A glutamine lay at the heart of this site, a polar side chain on a strand surrounded by largely hydrophobic ones. It belonged to the target, a sensory rhodopsin transducer from Actinomycetes (possibly just one domain of it), and facing it was a 70-residue minibinder with two helices. All structures and changes in binding described here were computed predictions, and none was measured in the lab.

Target sequence: MPTNETPPTQQIPGTRHTWWFPDGDLPEPVEGDRFVSHEALIVLNPAKQSSRLRLTFYWTDRPPTSFDHDIVVEGERVRCLRLDRLQDLGIDFTIPFRTQYAIRLDSSVPVFCQYGRLDSVQANLALMAAPSFG

Starting binder: SSFFFPSLDEREAELEEQMAINRIIIAYAKKQLKESDGGDYEKQKEWIEFLEEMLKEMEMMLEEVRAEMQ

In silico complex, binder last:
Amino acid sequence: MPTNETPPTQQIPGTRHTWWFPDGDLPEPVEGDRFVSHEALIVLNPAKQSSRLRLTFYWTDRPPTSFDHDIVVEGERVRCLRLDRLQDLGIDFTIPFRTQYAIRLDSSVPVFCQYGRLDSVQANLALMAAPSFG
Amino acid sequence: SSFFFPSLDEREAELEEQMAINRIIIAYAKKQLKESDGGDYEKQKEWIEFLEEMLKEMEMMLEEVRAEMQ
Repeated sequence: MPTNETPPTQQIPGTRHTWWFPDGDLPEPVEGDRFVSHEALIVLNPAKQSSRLRLTFYWTDRPPTSFDHDIVVEGERVRCLRLDRLQDLGIDFTIPFRTQYAIRLDSSVPVFCQYGRLDSVQANLALMAAPSFG
Repeated sequence: SSFFFPSLDEREAELEEQMAINRIIIAYAKKQLKESDGGDYEKQKEWIEFLEEMLKEMEMMLEEVRAEMQ
């Protein structure tokens, strides 16, 4: 038990401050498709406090890339962080297509996070759920 | 890396945990969609559909693991 009787909204099991996803790889967009291939982190902040998130990318052949910019998920909100559209998150960077990378997400409060990959080919939606490291 | 492919029991537990998290996220996302005004509604629907597809894939994986345990 962390402290005396804490409020029920303090910490929800399964939330973490740090999430790792080791198998990123953005596919090339399919020409003329309504669905654009993308990879995303889905973040749920179940706390009432806003979360401040930071992304770090790890490459096979160069030092990690990180950014001096917090991404915010307000209390009790879900946000989809498109990795192929980092500019929507305030990050002036583009992950090259067909580049293997790993992602670290750090958060100021514990959050849920899942990684998803959407293939733009309708019949071949691909899903990859990455486990958290403890 | 061996932690990713442990025993069948460990794979089952990991899938159950990930599915539970996925369901929690889906519930919050649907609540958030009801609060949405116009502009982001379709994008949020797409995210929920994506999350539900993730759940279906994990359900199939869990069935496969349980079948191997029998």

The glutamine was the target's Gln114. The binder's first helix ran past it and the target's Phe112, Leu44, Val78 and Arg77, while the second covered the target's Ile42, Cys80 and Gly116 to Leu118. Each design was made from, and compared with, the best so far, called the parent.

## Design 1: I21D+W47M+E57H

In the starting binder, Ile21 on the first helix touched the target's Phe112 and Gln114. On the second helix, Trp47 rested on the target's Cys80, and Glu57 had no lasting partner. The model suggested that I21D+W47M+E57H left affinity higher than before, and this design became the parent.

Met47 reached the target's Ile42, Val78, Arg79 and Cys80, and His57 grazed its Leu127 and Met128. Asp21 kept only Phe112, and the binder's Gln18 lost its side-chain hydrogen bond to Gln114. Flexible methionine may have fitted the strands better than a rigid indole, but no mutation could be credited individually.

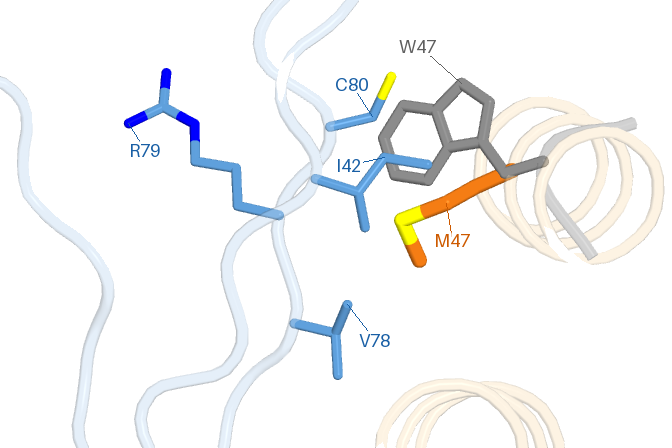
W47M beside the target's Ile42, Val78, Arg79 and Cys80, with the old side chain gray, the new one orange and target residues blue. The close-ups each come from a single predicted structure, whose polar contacts are dashed; the text counts only contacts that most of the models share.

## Design 2: Q32W

The binder's Gln32, on the first helix, lay against the target's Arg77 and Val78, hydrogen bonding to the arginine and to the valine's backbone. With Q32W, the binder was predicted to hold the target far less firmly.

No reliable bound arrangement emerged. Tryptophan was probably too bulky and unable to replace the amide's hydrogen bonds.

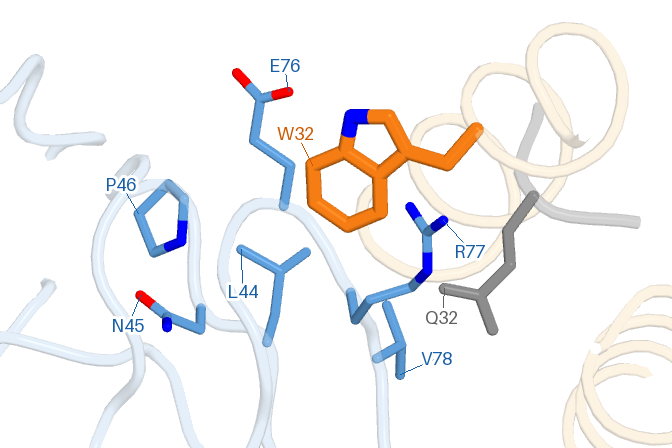
Q32W near the target's Leu44, Glu76, Arg77 and Val78.

## Design 3: D21V

The binder's Asp21 touched only the target's Phe112. With the parent as the baseline, D21V raised predicted affinity and was carried forward.

Val21 contacted both Phe112 and Gln114, as isoleucine had. Elsewhere, the binder's His57 gained the target's Leu125, while its Tyr28 and Ala29 drew away from the target's Pro46 and Val78. A nonpolar side chain likely suited the aromatic ring better than a carboxylate, which is costly to strip of water.

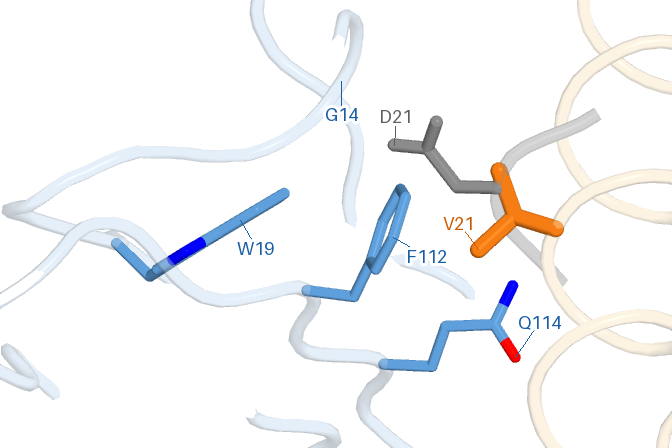
D21V beside the target's Phe112 and Gln114.

## Design 4: E14M+E49S+L51M

The binder's Glu14 touched the target's Ala130, and its Leu51 the target's Ile42; Glu49 had no stable partner. As a result of E14M+E49S+L51M, much predicted affinity was lost.

Met14 lost the alanine, Ser49 stayed free and Met51 still met Ile42. A salt bridge appeared between the binder's Glu17 and the target's Arg16. These modest differences did not explain so large a loss.

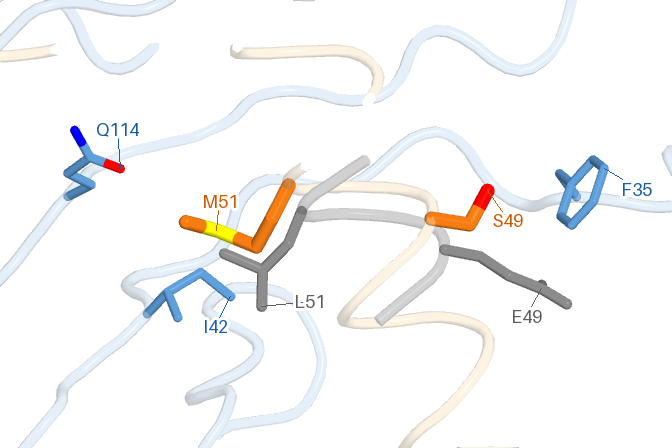
L51M and E49S, with the target's Phe35, Ile42 and Gln114.

## Design 5: M58Q

Met58, on the binder's second helix, leaned on the target's Met128. Carrying M58Q, the modelled complex appeared less stable than the parent's.

Gln58 only brushed the target's Gln114, and the binder's Asn22 lost its hydrogen bond to that residue. The binder's Lys43 also approached the target's like-charged Arg85. Removing a hydrophobic contact probably unsettled the wider interface.

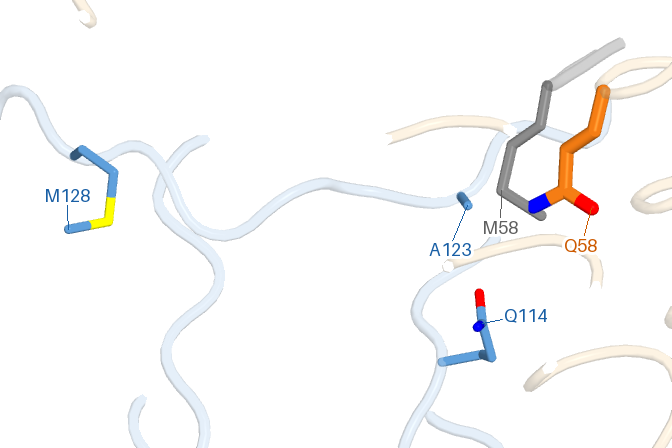
M58Q with the target's Gln114, Ala123 and Met128.

## Design 6: E46D

Glu46, on the binder's second helix, made no persistent contact with the target. The prediction for E46D was essentially no change from the parent, which was retained.

Asp46 was equally unengaged. Shortening a free side chain while keeping its charge presumably mattered little.

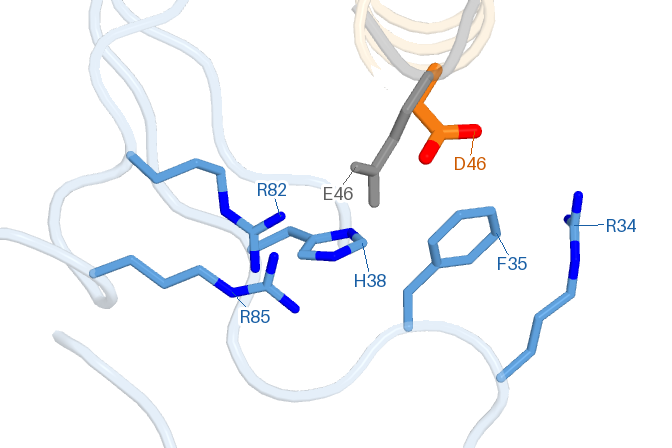
E46D with the target's Arg34, His38, Arg82 and Arg85.

## Design 7: Y28I+Q44I+H57L

The binder's Tyr28 lay on the target's Leu44 and Glu76, and its Gln44 was free. Its His57 touched the target's Leu125 and Ala126, hydrogen bonding to the latter's backbone. The model suggested that Y28I+Q44I+H57L left affinity far lower than before.

Ile28 met Leu44 and Val78, Ile44 found no partner, and Leu57 merely skimmed the target's Leu118. The binder's Gln32 lost its hydrogen bond to Arg77. Giving up the aromatic ring, the histidine's loop contacts or both could have been responsible.

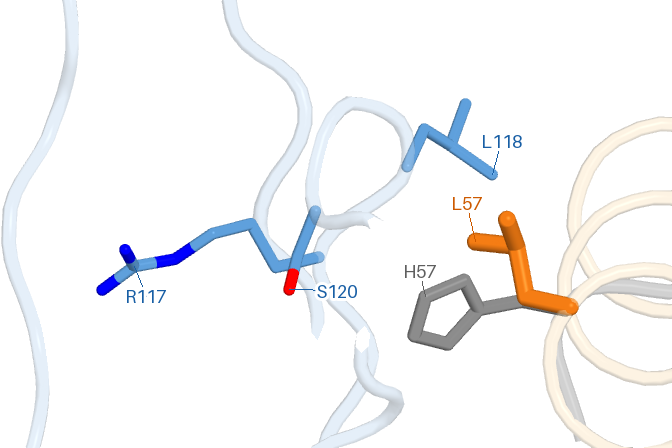
H57L near the target's Arg117, Leu118 and Ser120, with the old binder laid onto the new pose.

## Design 8: S2A

Ser2, in the binder's opening loop, had no regular contact with the target. With S2A, the binder was predicted to hold the target about as firmly, and the parent stayed.

Ala2 made no contact either, so the hydroxyl was probably irrelevant to the interface.

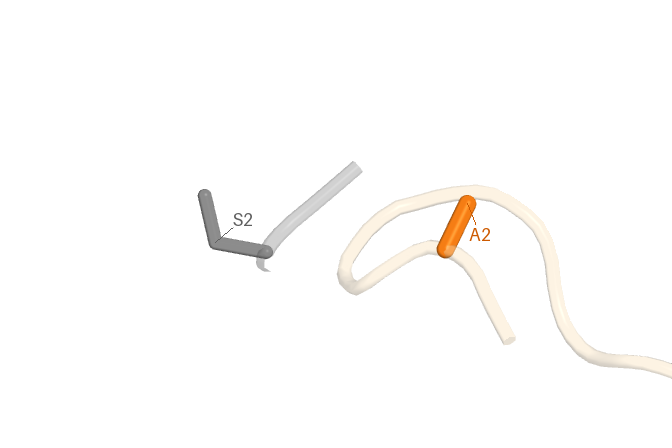
S2A, with the old binder laid onto the new pose and no target residue near enough to draw.

## Design 9: F4Y+Q18A+E53M

The binder's Phe4 was unengaged, its Gln18 made a backbone hydrogen bond to the target's Gln114, and its Glu53 touched the target's Leu118. Relative to the parent, F4Y+Q18A+E53M kept predicted affinity near baseline and was not adopted.

Tyr4 remained free, Ala18 preserved the bond and Met53 still touched Leu118. A backbone bond needs no particular side chain, which may explain the tolerance at position 18.

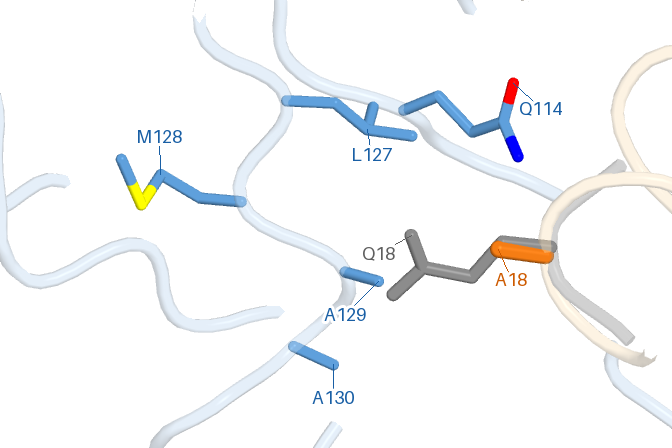
Q18A beside the target's Gln114, Met128 and Ala130.

## Design 10: Q32Y

The binder's Gln32 hydrogen bonded to the target's Arg77 and the backbone of Val78. As a result of Q32Y, predicted affinity fell sharply.

Tyr32 spread over the target's Leu44, Glu76, Arg77 and Val78 but made neither bond. Further along the helix, the binder's Gln18, Val21 and Asn22 lost their interactions with Gln114. As with tryptophan, a large ring seemed a poor substitute for a well-placed amide.

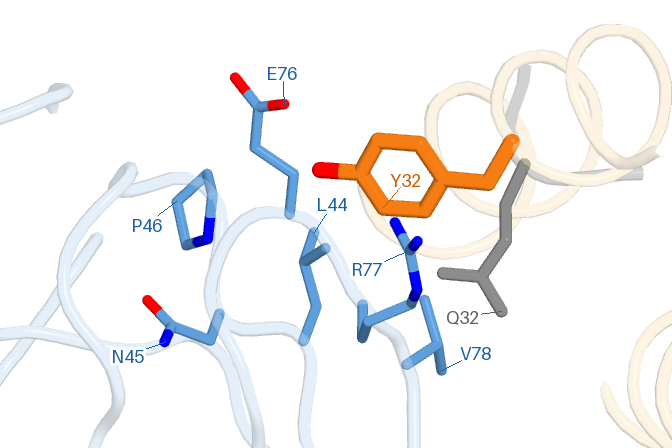
Q32Y with the target's Leu44, Glu76, Arg77 and Val78, the old binder laid onto the new pose.

## Design 11: N22L

Asn22, on the binder's first helix, hydrogen bonded to the target's Gln114. Carrying N22L, the modelled complex appeared much less stable than the parent's.

Leu22 touched Gln114, but the binder shifted, parting its Val21 from Gln114 and its Gln32 side chain from close packing with Val78. Leucine is similar in size but cannot hydrogen bond through its side chain, so the amide pairing likely helped position the helix.

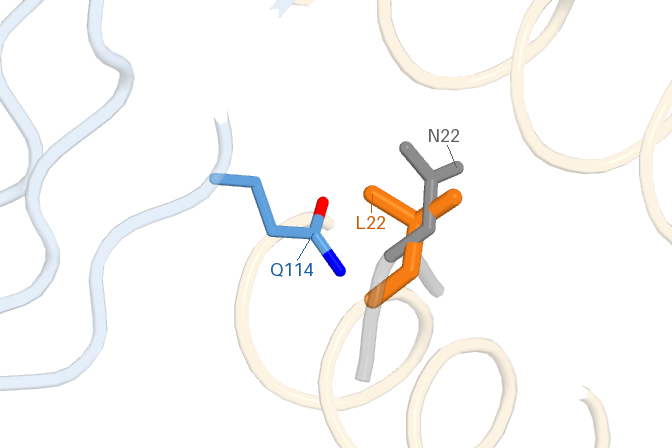
N22L next to the target's Gln114.

## Design 12: I25F

Ile25, on the binder's first helix, nestled among the target's Leu44, Val78 and Gln114. I25F was a predicted regression from the parent.

Phe25 kept those neighbours and added the target's Ile42, Val43, Phe112 and Cys113, yet the binder's Gln18 and Val21 lost their hold on Gln114. The ring may have wedged the helix away: broader local contact need not mean a better overall fit.

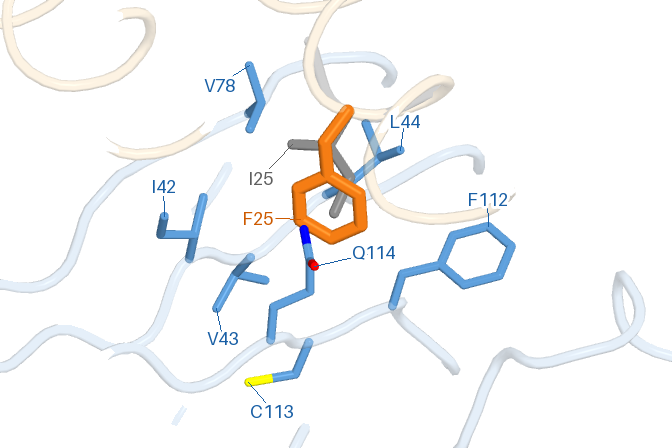
I25F among the target's Ile42, Leu44, Val78, Phe112 and Gln114.

## Design 13: H57D

The binder's His57 rested on the target's loop at Leu125 and Ala126, with a hydrogen bond to the Ala126 backbone. The model suggested that H57D left affinity lower than before.

Asp57 found no lasting partner, and the binder's Ile25 slipped off the target's Val78. Glutamate and leucine had also failed to engage this loop, suggesting that histidine's combination of a flat ring and hydrogen bonding suited it.

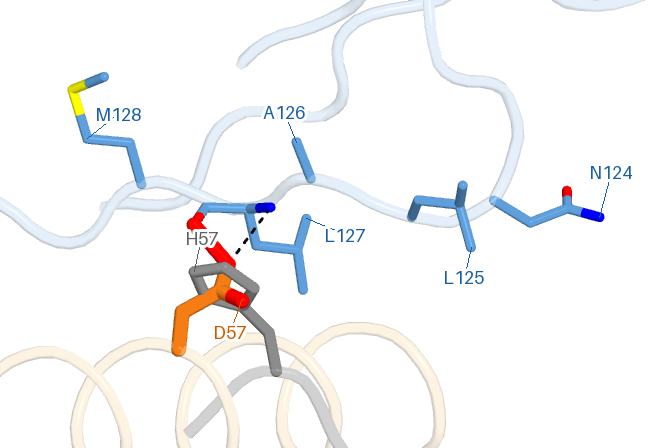
H57D beside the target's loop from Asn124 to Met128.

## Design 14: E14L+A29V+E46L

The binder's Glu14 touched the target's Ala130, its Ala29 grazed the target's Val78, and its Glu46 was free. With E14L+A29V+E46L, the binder was predicted to hold the target less firmly.

It sat differently, with Leu14 on the target's Pro22, Val29 against Val78 and Leu46 just reaching the target's Ala129. The added hydrophobic surface may have encouraged another placement, though no single mutation could be blamed.

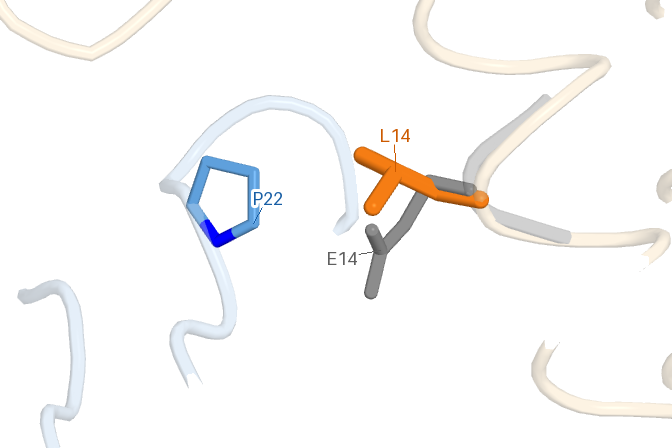
E14L near the target's Pro22, with the old binder laid onto the new pose.

## Design 15: A29V+F50W+L51A

The binder's Ala29 lightly touched the target's Val78. Its Phe50 sat among the target's His38, Ala40, Ile42, Gly116 and Leu118, and its Leu51 also met Ile42. Against the parent, A29V+F50W+L51A greatly lowered predicted affinity.

The binder could not be placed with confidence. Tryptophan may have overfilled the phenylalanine's space while alanine uncovered Ile42, but the effects could not be separated.

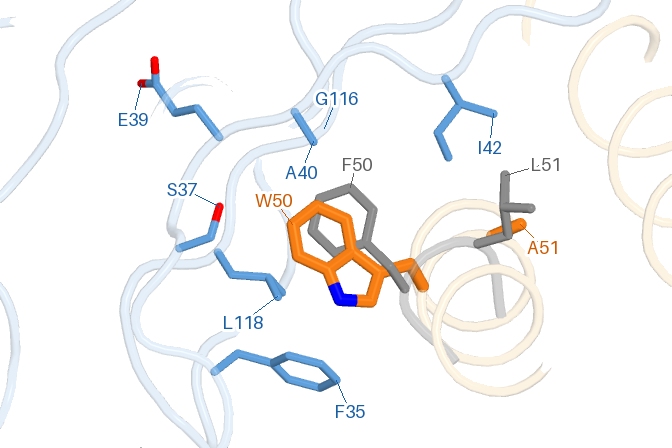
F50W and L51A with the target's Ala40, Ile42, Gly116 and Leu118.

## Design 16: Y28D

Tyr28, on the binder's first helix, covered the target's Leu44 and Glu76. As a result of Y28D, a large share of predicted affinity was lost.

The model gave no dependable binding position. Aspartate would remove the cover from the leucine and put a negative charge near the glutamate. Together with design 7, this suggested a preference for a broad ring.

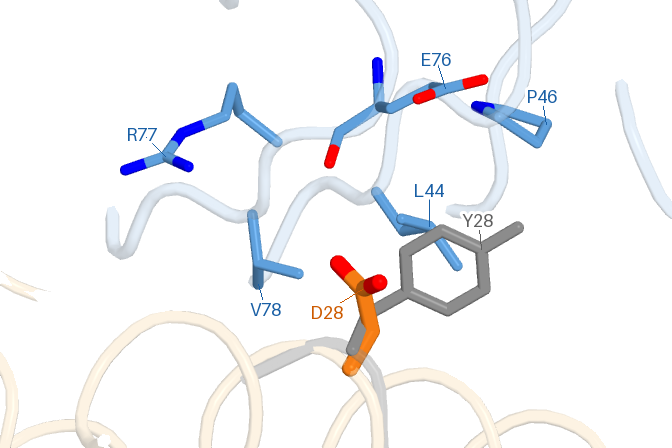
Y28D near the target's Leu44, Pro46 and Glu76, with the variant laid onto the earlier design's pose.

## Design 17: F50Y

The binder's Phe50 occupied the space between the target's His38, Ala40, Ile42, Gly116 and Leu118. Carrying F50Y, the modelled complex appeared far less stable than the parent's.

Tyr50 hydrogen bonded to the backbone of the target's Gly116 and Arg117 but left His38. The binder's Ile25 also lost Val78, its Gln32 the bond to Arg77, and its His57 the contact with Leu125. Accommodating the hydroxyl probably disturbed both helices, consistent with a space too snug for anything larger than phenylalanine.

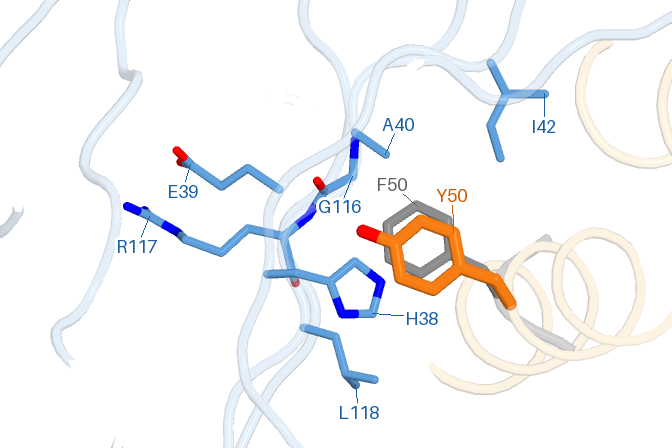
F50Y among the target's His38, Ala40, Ile42, Gly116, Arg117 and Leu118.

The best binder overall was design 3, which differed from the start by I21V+W47M+E57H. It was predicted to bind far better than the starting binder, with a confidently modelled interface.

Final binder: SSFFFPSLDEREAELEEQMAVNRIIIAYAKKQLKESDGGDYEKQKEMIEFLEEMLKHMEMMLEEVRAEMQ

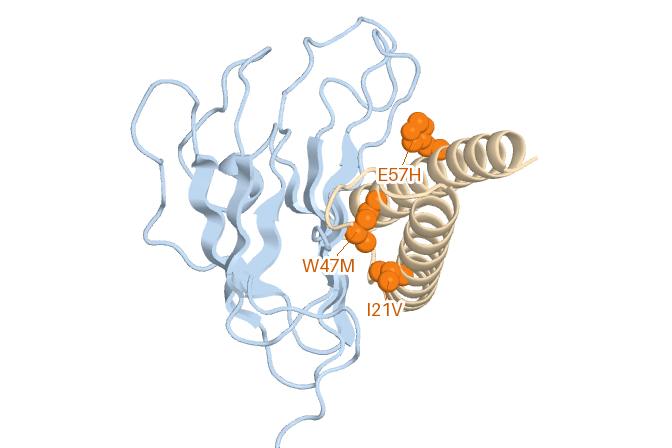
The final complex, with the target pale blue, the binder pale orange and side chains that differ from the start as orange spheres.

On the binder's first helix, the predictions favored well-placed amides: Asn22 for the target's Gln114, and Gln32 for its Arg77 and Val78 backbone. Around them, they favored nonpolar Val21 on the target's Phe112, moderately sized Ile25 between its Leu44 and Val78, and aromatic Tyr28 over Leu44. The binder's Glu35 formed a salt bridge with Arg77, though it was never varied.

On the second helix, they favored Phe50 beside the target's Ile42 and Gly116, His57 on its Leu125–Ala126 loop, and hydrophobic Met58 against its Met128. The binder's Met47, Leu51 and Met54 completed the packing, but their individual contributions were not isolated.

The predictions argued against acids at binder positions 21, 28 and 57, bulky rings at 25 and 32, leucine at 22 and anything larger than phenylalanine at 50. Above all, they favored a fit that kept both helices seated, since extra contacts at one position repeatedly came at the expense of others.